# Fitting a Minibinder to a SnoaL-like Domain

This site on a SnoaL-like domain-containing protein poses a mixed chemical problem: a binder must cover a largely nonpolar helical surface while accommodating acidic loops that prefer to stay wet. All structures and binding outcomes here were computed, and none was measured.

Target sequence: MTALDPQTLVTAEVLGKLVDYFAADRHVTRVYAERAVEQFLVFLRAHVDTVTSEDFGMLLPDGSIGRVVPTLPVDAVWHSVLQHTVPYAAACEQIAGSFVHHIPILTEGMMDGTAVTFTLAALHATGYRVDMEFWHGEAEWCCPPGEPDFTGR

Starting 68-residue binder: NKMKILEDVLILLKKGKPKGSENLIEFLEEIIEKGLSDKEAEKKLKEFLKSDKSYSPIIKILIKIMSN

The two are predicted to dock like this:
């Protein structure tokens, strides 16, 4: 079975706006921006799919929480598209049926591999194409918006 | 390929080595080494979940993936 195309998660108009805005904001090629936005859309779908799980938010032995977390490149998309509320809200409506809030992750366990592992499994469970370039960087995981600026975000 | 998904998950677990994950890591290594079918892997994942619930959110998602 071939993985589903993440671009089908939203309309072409919404996708085009998110890609154009992210590429301009982060000064990356449109080809890269398209790949990054696609993975952000799969992440949103994985979040929606997991919030109804009986184990959602379960505290794990390493102190992490059973919910999906973005990597640094995916979180960069999120921060960018949050500034463009009309197309972002449209994407949320089309994928989740409601606005998805960016919630800071404050647990230290997120860096130990469990949250990223849960996330990767949840992404695959959506059936959409997972691009591992965006999901395997250990140092790039779990950078919540409130982190001190001197860490080089 | 569902077995490739298990391999990707194992790679991340081995990099992070989260507290209490040793049994889960060894279990996944065994499944991948034996090259179990999707149905055999699903059965083994369900058995593992009954004996070790420490990482049940991960195991339940893997069961869902293997069951299609």
């Amino acid at each position: 079975m071939t993985a589903l195309d993440p671009q089908t998660l939203v309309t072409a108009e919404v996708l085009g706006k998110l890609v154009d805005y992210f590429a301009a904001d982060r000064h990356v090629t449109r080809v890269y921006a398209e790949r990054a936005v696609e993975q952000f859309l799969v992440f949103l779908r994985a979040h929606v799919d997991t919030v109804t799980s009986e184990d959602f938010g379960m505290l794990l032995p390493d102190g992490s929480i059973g919910r999906v977390v973005p990597t640094l490149p995916v979180d960069a998309v999120w921060h960018s598209v949050l500034q463009h509320t009309v197309p972002y809200a449209a994407a949320c409506e089309q994928i989740a049926g409601s606005f998805v809030h960016h919630i800071p992750i404050l647990t230290e366990g997120m860096m130990d591999g469990t949250a990223v592992t849960f996330t990767l499994a949840a992404l695959h469970a959506t059936g959409y194409r997972v691009d591992m370039e965006f999901w395997h960087g250990e140092a790039e995981w779990c950078c919540p918006p409130g982190e001190p600026d001197f860490t080089g975000r | 390929n569902k077995m490739k998904i298990l391999e990707d998950v194992l790679i991340l677990l081995k990099k992070g080595k989260p507290k209490g994950s040793e049994n889960l890591i060894e279990f996944l290594e065994e499944i991948i080494e034996k090259g179990l079918s999707d149905k055999e892997a699903e059965k083994k994942l369900k058995e593992f979940l009954k004996s070790d619930k420490s990482y049940s959110p991960i195991i339940k998602i893997l069961i869902k993936i293997m069951s299609n």

Each candidate added swaps to the template, meaning the best design so far. Swaps always refer to binder residues.

## Helix 1, helix 4 and their neighboring loops

Following Leu13→Tyr/Tyr55→Ser, the complex was predicted to be far less stable. Binder Leu13 had rested on target Thr117, and binder Tyr55 on target Pro61 and Thr114. The candidate had no reliable placement, so crowding at one position and lost packing at the other remained guesses.

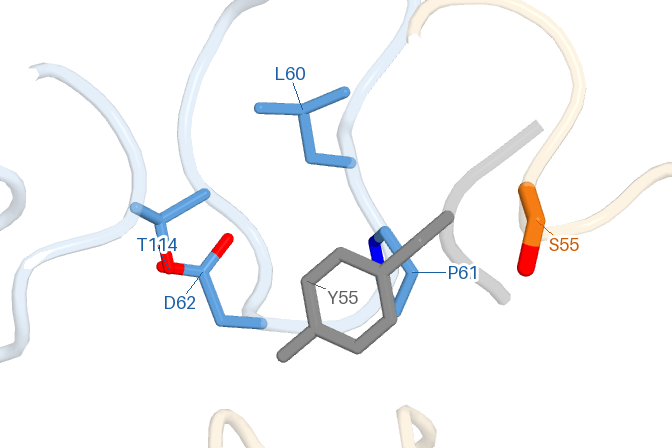
Tyr55→Ser near target Pro61 and Thr114, with the old side chain gray, the new one orange and target residues blue. Only one of the repeated predictions is pictured each time, with dashes for its possible hydrogen bonds; the description keeps to bonds found in a majority of the models.

Modelled binding after Lys60→Arg/Leu62→Tyr deteriorated sharply. Binder Lys60 had formed salt bridges with target Glu54 and Asp55, while binder Leu62 grazed target Ala121. Although arginine preserved the charge, no trustworthy complex emerged to show which swap mattered.

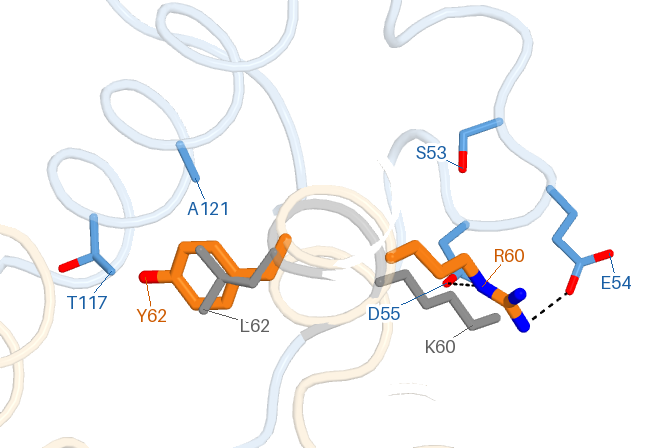
Lys60→Arg/Leu62→Tyr with target Glu54, Asp55 and Ala121.

In silico, the Ile5→Trp/Leu13→Phe candidate's affinity declined steeply relative to the template. The original side chains had met target His124 and Thr117, respectively. Aromatic rings may have been too bulky, but the candidate's position was too uncertain to tell.

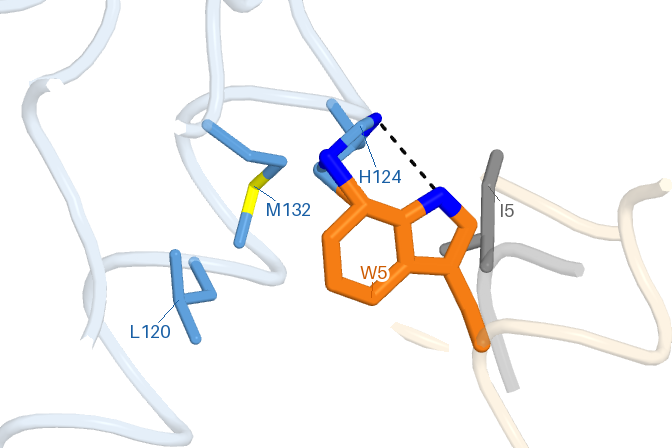
Ile5→Trp near target Leu120, His124 and Met132.

The predicted interface after Gly16→Phe/Ile59→Thr was far more stable. Glycine had only brushed target Asp112 and Gly113, whereas phenylalanine lay against both and reached target Gly137. Glycines leave backbone accessible to a flat ring, which plausibly explained the gain. Binder position 59 made no lasting target contact, though its contribution was not isolated. This candidate became the template.

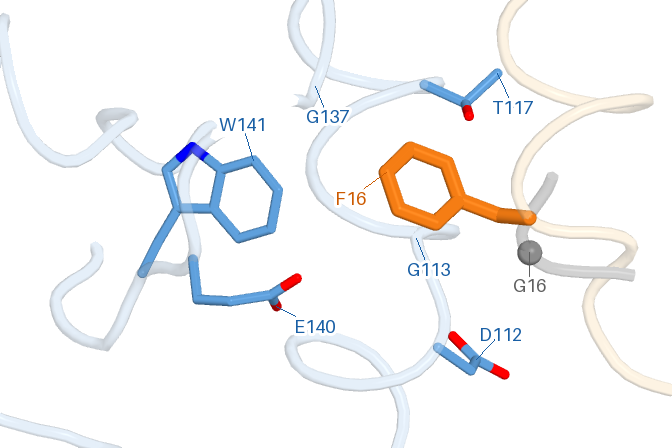
Gly16→Phe near target Asp112, Gly113 and Gly137.

## The central helical face and its rim

Asp8→Leu/Ile58→Gln greatly underperformed the template in predicted binding. Binder Asp8 had touched target Met132, and binder Ile58 had covered target Thr117 and Phe118. The binder now sat differently, with the leucine on target Thr117, Leu120 and Ala121 and the glutamine on target Leu60 and Ile65. Moving hydrophobic surface between helices may have encouraged this rearrangement.

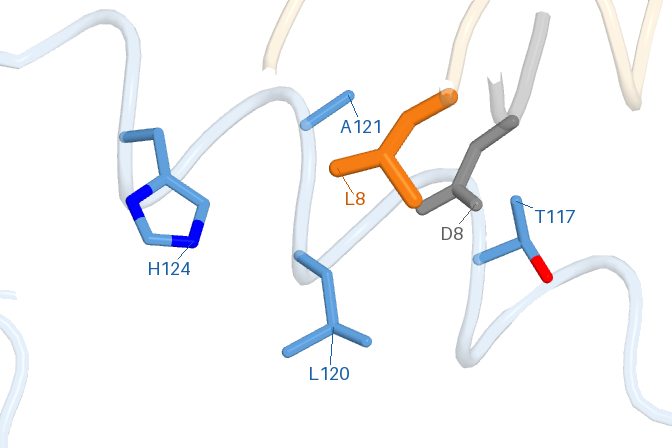
Asp8→Leu near target Thr117, Leu120 and Ala121, with the old binder overlaid on the new pose.

Upon Leu12→Tyr/Lys60→Ala, the complex was expected to form far less readily. Tyrosine kept leucine's contacts with target Val116, Thr117, Leu120 and His136, adding hydrogen bonds to the backbone of target Trp135 and His136. Alanine gave up the contact with target Asp55. That loss, or the cost of burying a hydroxyl, may have outweighed the new bonds and some added packing elsewhere.

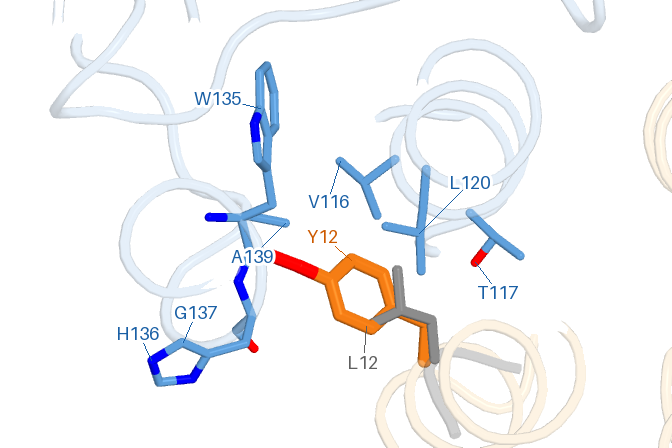
Leu12→Tyr near target Leu120, Trp135 and His136.

Following Lys15→Tyr/Phe16→Asn, the modelled complex was less stable. The template's Lys15 had formed a salt bridge with target Glu138, while tyrosine found no steady partner. Asparagine retained only target Gly113 among the ring's contacts. Lost charge pairing and reduced coverage could both have contributed.

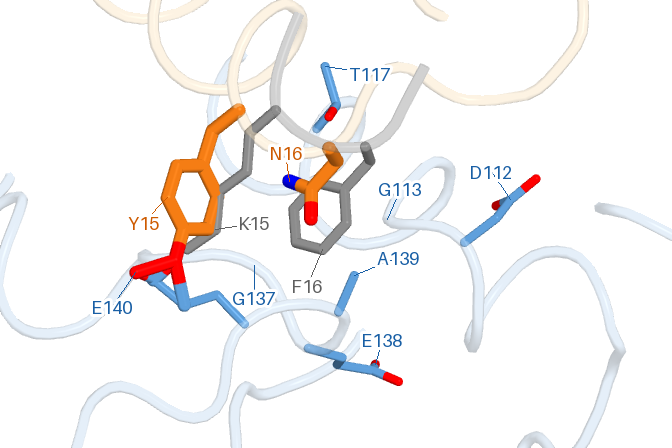
Lys15→Tyr/Phe16→Asn near target Gly113, Gly137 and Glu138.

Predicted binding after Ile5→Glu/Ile61→Lys deteriorated severely. Binder Ile5 had leaned on target His124, and binder Ile61 on target Phe118, Ala121 and Ala122. No dependable arrangement was found, perhaps because charged groups lose water without compensation against such a nonpolar patch.

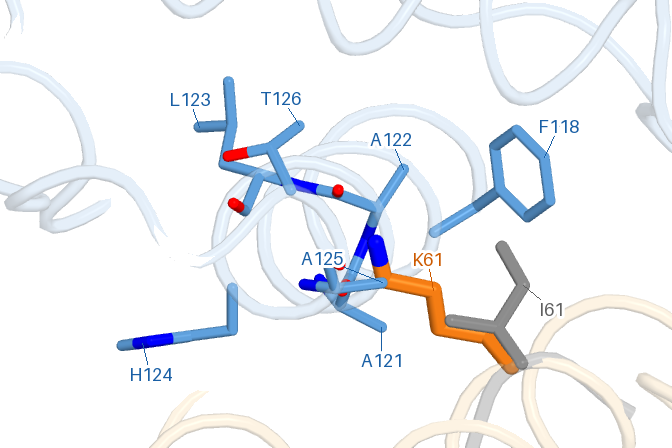
Ile61→Lys near target Phe118, Ala121 and Ala122, with the candidate overlaid on the template's pose.

In silico, affinity with Leu12→Lys/Phe16→Met fell far below the template's. Lysine hydrogen-bonded to the backbone of target Trp135 and His136 but stopped packing against target Val116 and His136. Methionine kept only target Gly113. Again, new backbone bonds did not ensure a better design.

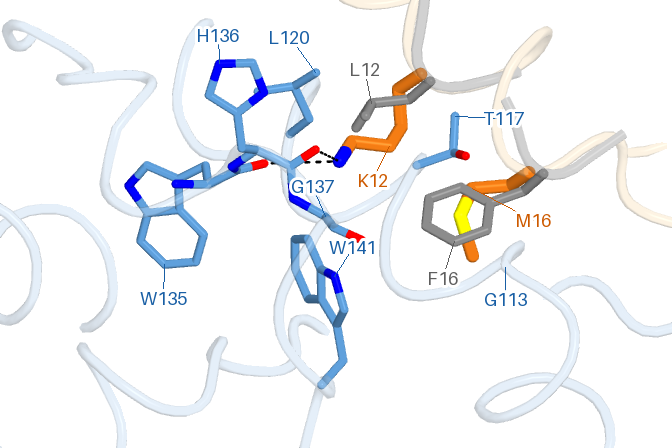
Leu12→Lys/Phe16→Met with target Gly113, Leu120, Trp135 and His136.

## Around the target's Asp112 and His136

The interface after Pro18→Ile/Leu62→Ala was computed to be much less stable. Isoleucine settled against target Thr114, which proline had only skimmed, while alanine lost a faint contact with target Ala121. Binder Leu12 also slipped off target Val116. Removing proline's rigidity or leucine's bulk may have disturbed the binder's shape.

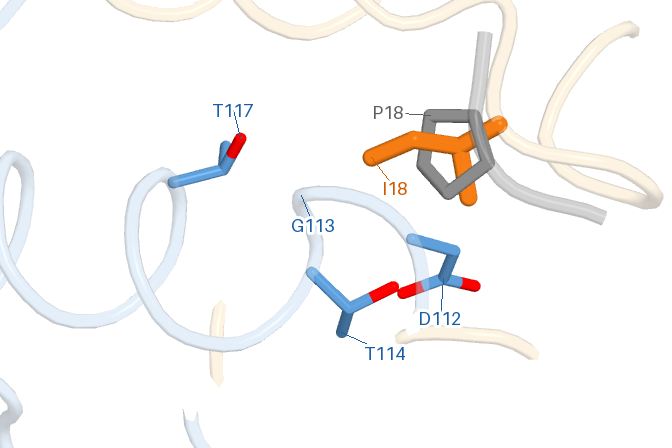
Pro18→Ile near target Asp112 and Thr114.

Leu12→Thr/Pro18→Phe trailed the template badly in predicted affinity. The new ring covered target Asp112, Gly113 and Thr114, but threonine held only target Thr117 among leucine's partners. Extra contact at the rim apparently could not offset a shorter, more polar side chain in the center, though the ring may have carried its own cost.

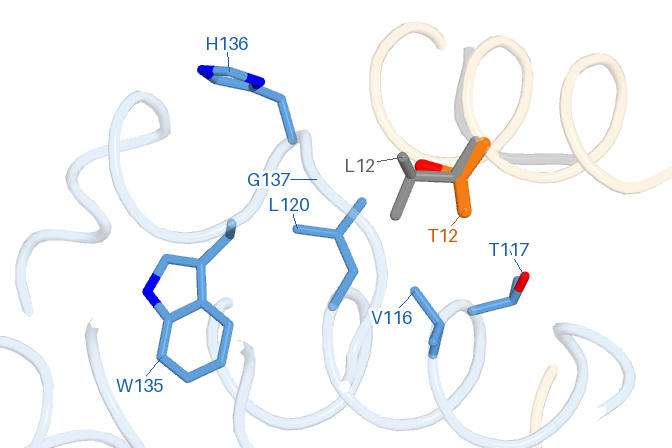
Leu12→Thr near target Val116, Thr117, Leu120 and His136.

Upon Asp8→Glu/Leu12→Ile, the complex was predicted to form much less readily. The originals had contacted target Met132 and the patch around target Leu120, respectively. Both swaps looked conservative, yet the candidate could not be placed with confidence. Glutamate's extra length or isoleucine's branching near the backbone might have spoiled the fit.

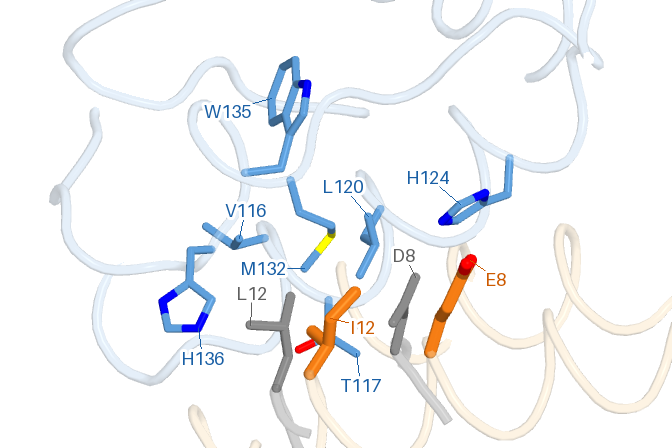
Asp8→Glu/Leu12→Ile near target Leu120, Met132 and His136, with the candidate overlaid on the template's pose.

Following Phe16→Glu/Ser54→Asp, the modelled complex was far less stable. Glutamate touched target Gly113 and Val116 but lost target Asp112 and Gly137, and binder Leu12 parted from target His136. Binder position 54 had no regular partner either way. Added negative charge probably suited this acidic site poorly.

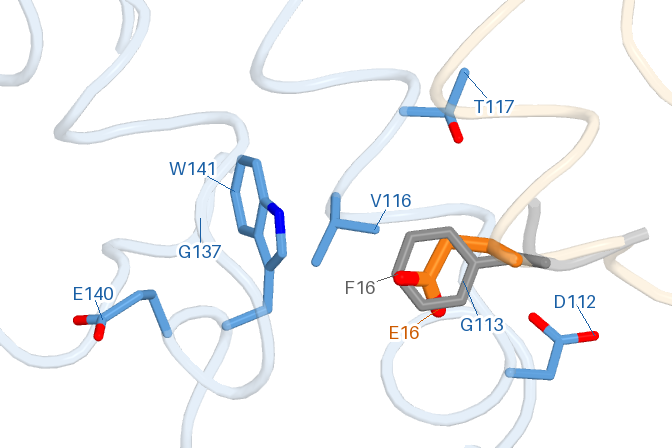
Phe16→Glu near target Asp112, Gly113 and Val116.

Computed binding after Pro18→Phe/Glu30→Asn deteriorated greatly. The new phenylalanine lay on target Asp112 and Gly113, while binder Phe16 lost target Asp112, suggesting competition between the rings. Binder position 30 stayed out of the interface, although an indirect effect remained possible.

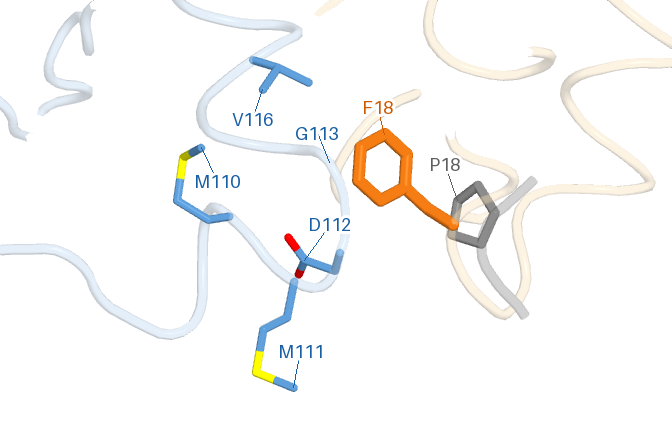
Pro18→Phe near target Asp112 and Gly113, with the old binder overlaid on the new pose.

## Helix 4 and the helices behind the interface

In silico, affinity with Lys60→Ile/Ile65→Tyr declined relative to the template. The new isoleucine kept target Asp55 and added target Phe56, while tyrosine retained target His124 and Ala125. Binder Asp8 even gained a hydrogen bond to target His124. These contacts did not explain the decline, though removing a positive charge beside an aspartate may have mattered.

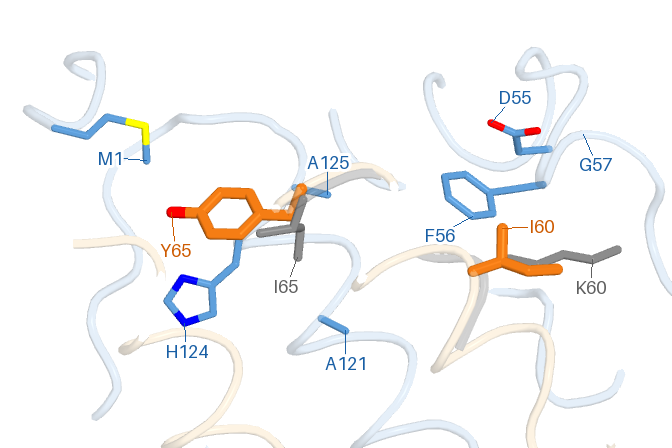
Lys60→Ile/Ile65→Tyr with target Asp55, Phe56, His124 and Ala125.

The interface after Phe27→Leu/Ala41→Val was predicted to be more stable. These positions, in binder helices 2 and 3, made no persistent target contact before or after. Adjusted packing within the binder was a possible cause, but neither swap was tested alone. Both were carried forward.

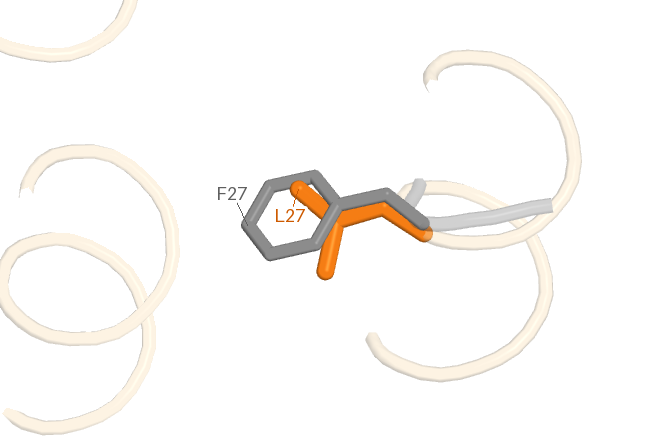
Phe27→Leu, with no target residue close enough to be drawn.

## The assembled interface

The best design combined Gly16→Phe/Phe27→Leu/Ala41→Val/Ile59→Thr and was predicted to bind far better than the start, with a confidently modelled interface.

Final sequence: NKMKILEDVLILLKKFKPKGSENLIELLEEIIEKGLSDKEVEKKLKEFLKSDKSYSPITKILIKIMSN

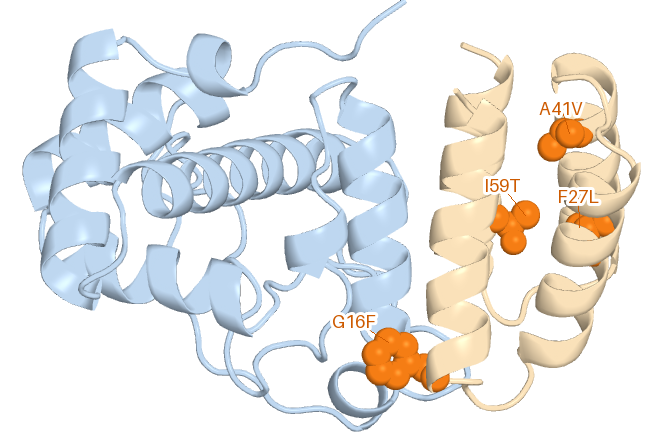
The final complex, with the target pale blue, the binder pale orange and side chains that differ from the start as orange spheres.

The predictions favored an aliphatic center. On binder helix 1, Ile5, Val9 and Leu13 met target His124, Ala121 and Thr117, respectively, while Leu12 spanned target Val116, Thr117, Leu120, Met132 and His136. On binder helix 4, Pro57, Ile58 and Ile61 gathered around target Phe118, and Ile65 covered target His124 and Ala125.

At the rim, they favored an aromatic binder Phe16, finally resting on target Asp112, Gly113 and Glu138, with binder Pro18 retained nearby. Lysines suited the acidic edges: binder Lys60 paired with target Asp55, and binder Lys15 ended up hydrogen-bonded to the backbone of target His136.

Because swaps came in pairs, lessons about single positions remained inferences. Still, the predictions disfavored replacing binder Leu12 or Phe16, putting rings at binder position 13, making the central isoleucines polar, and trading the edge lysines for uncharged residues, even when new contacts appeared.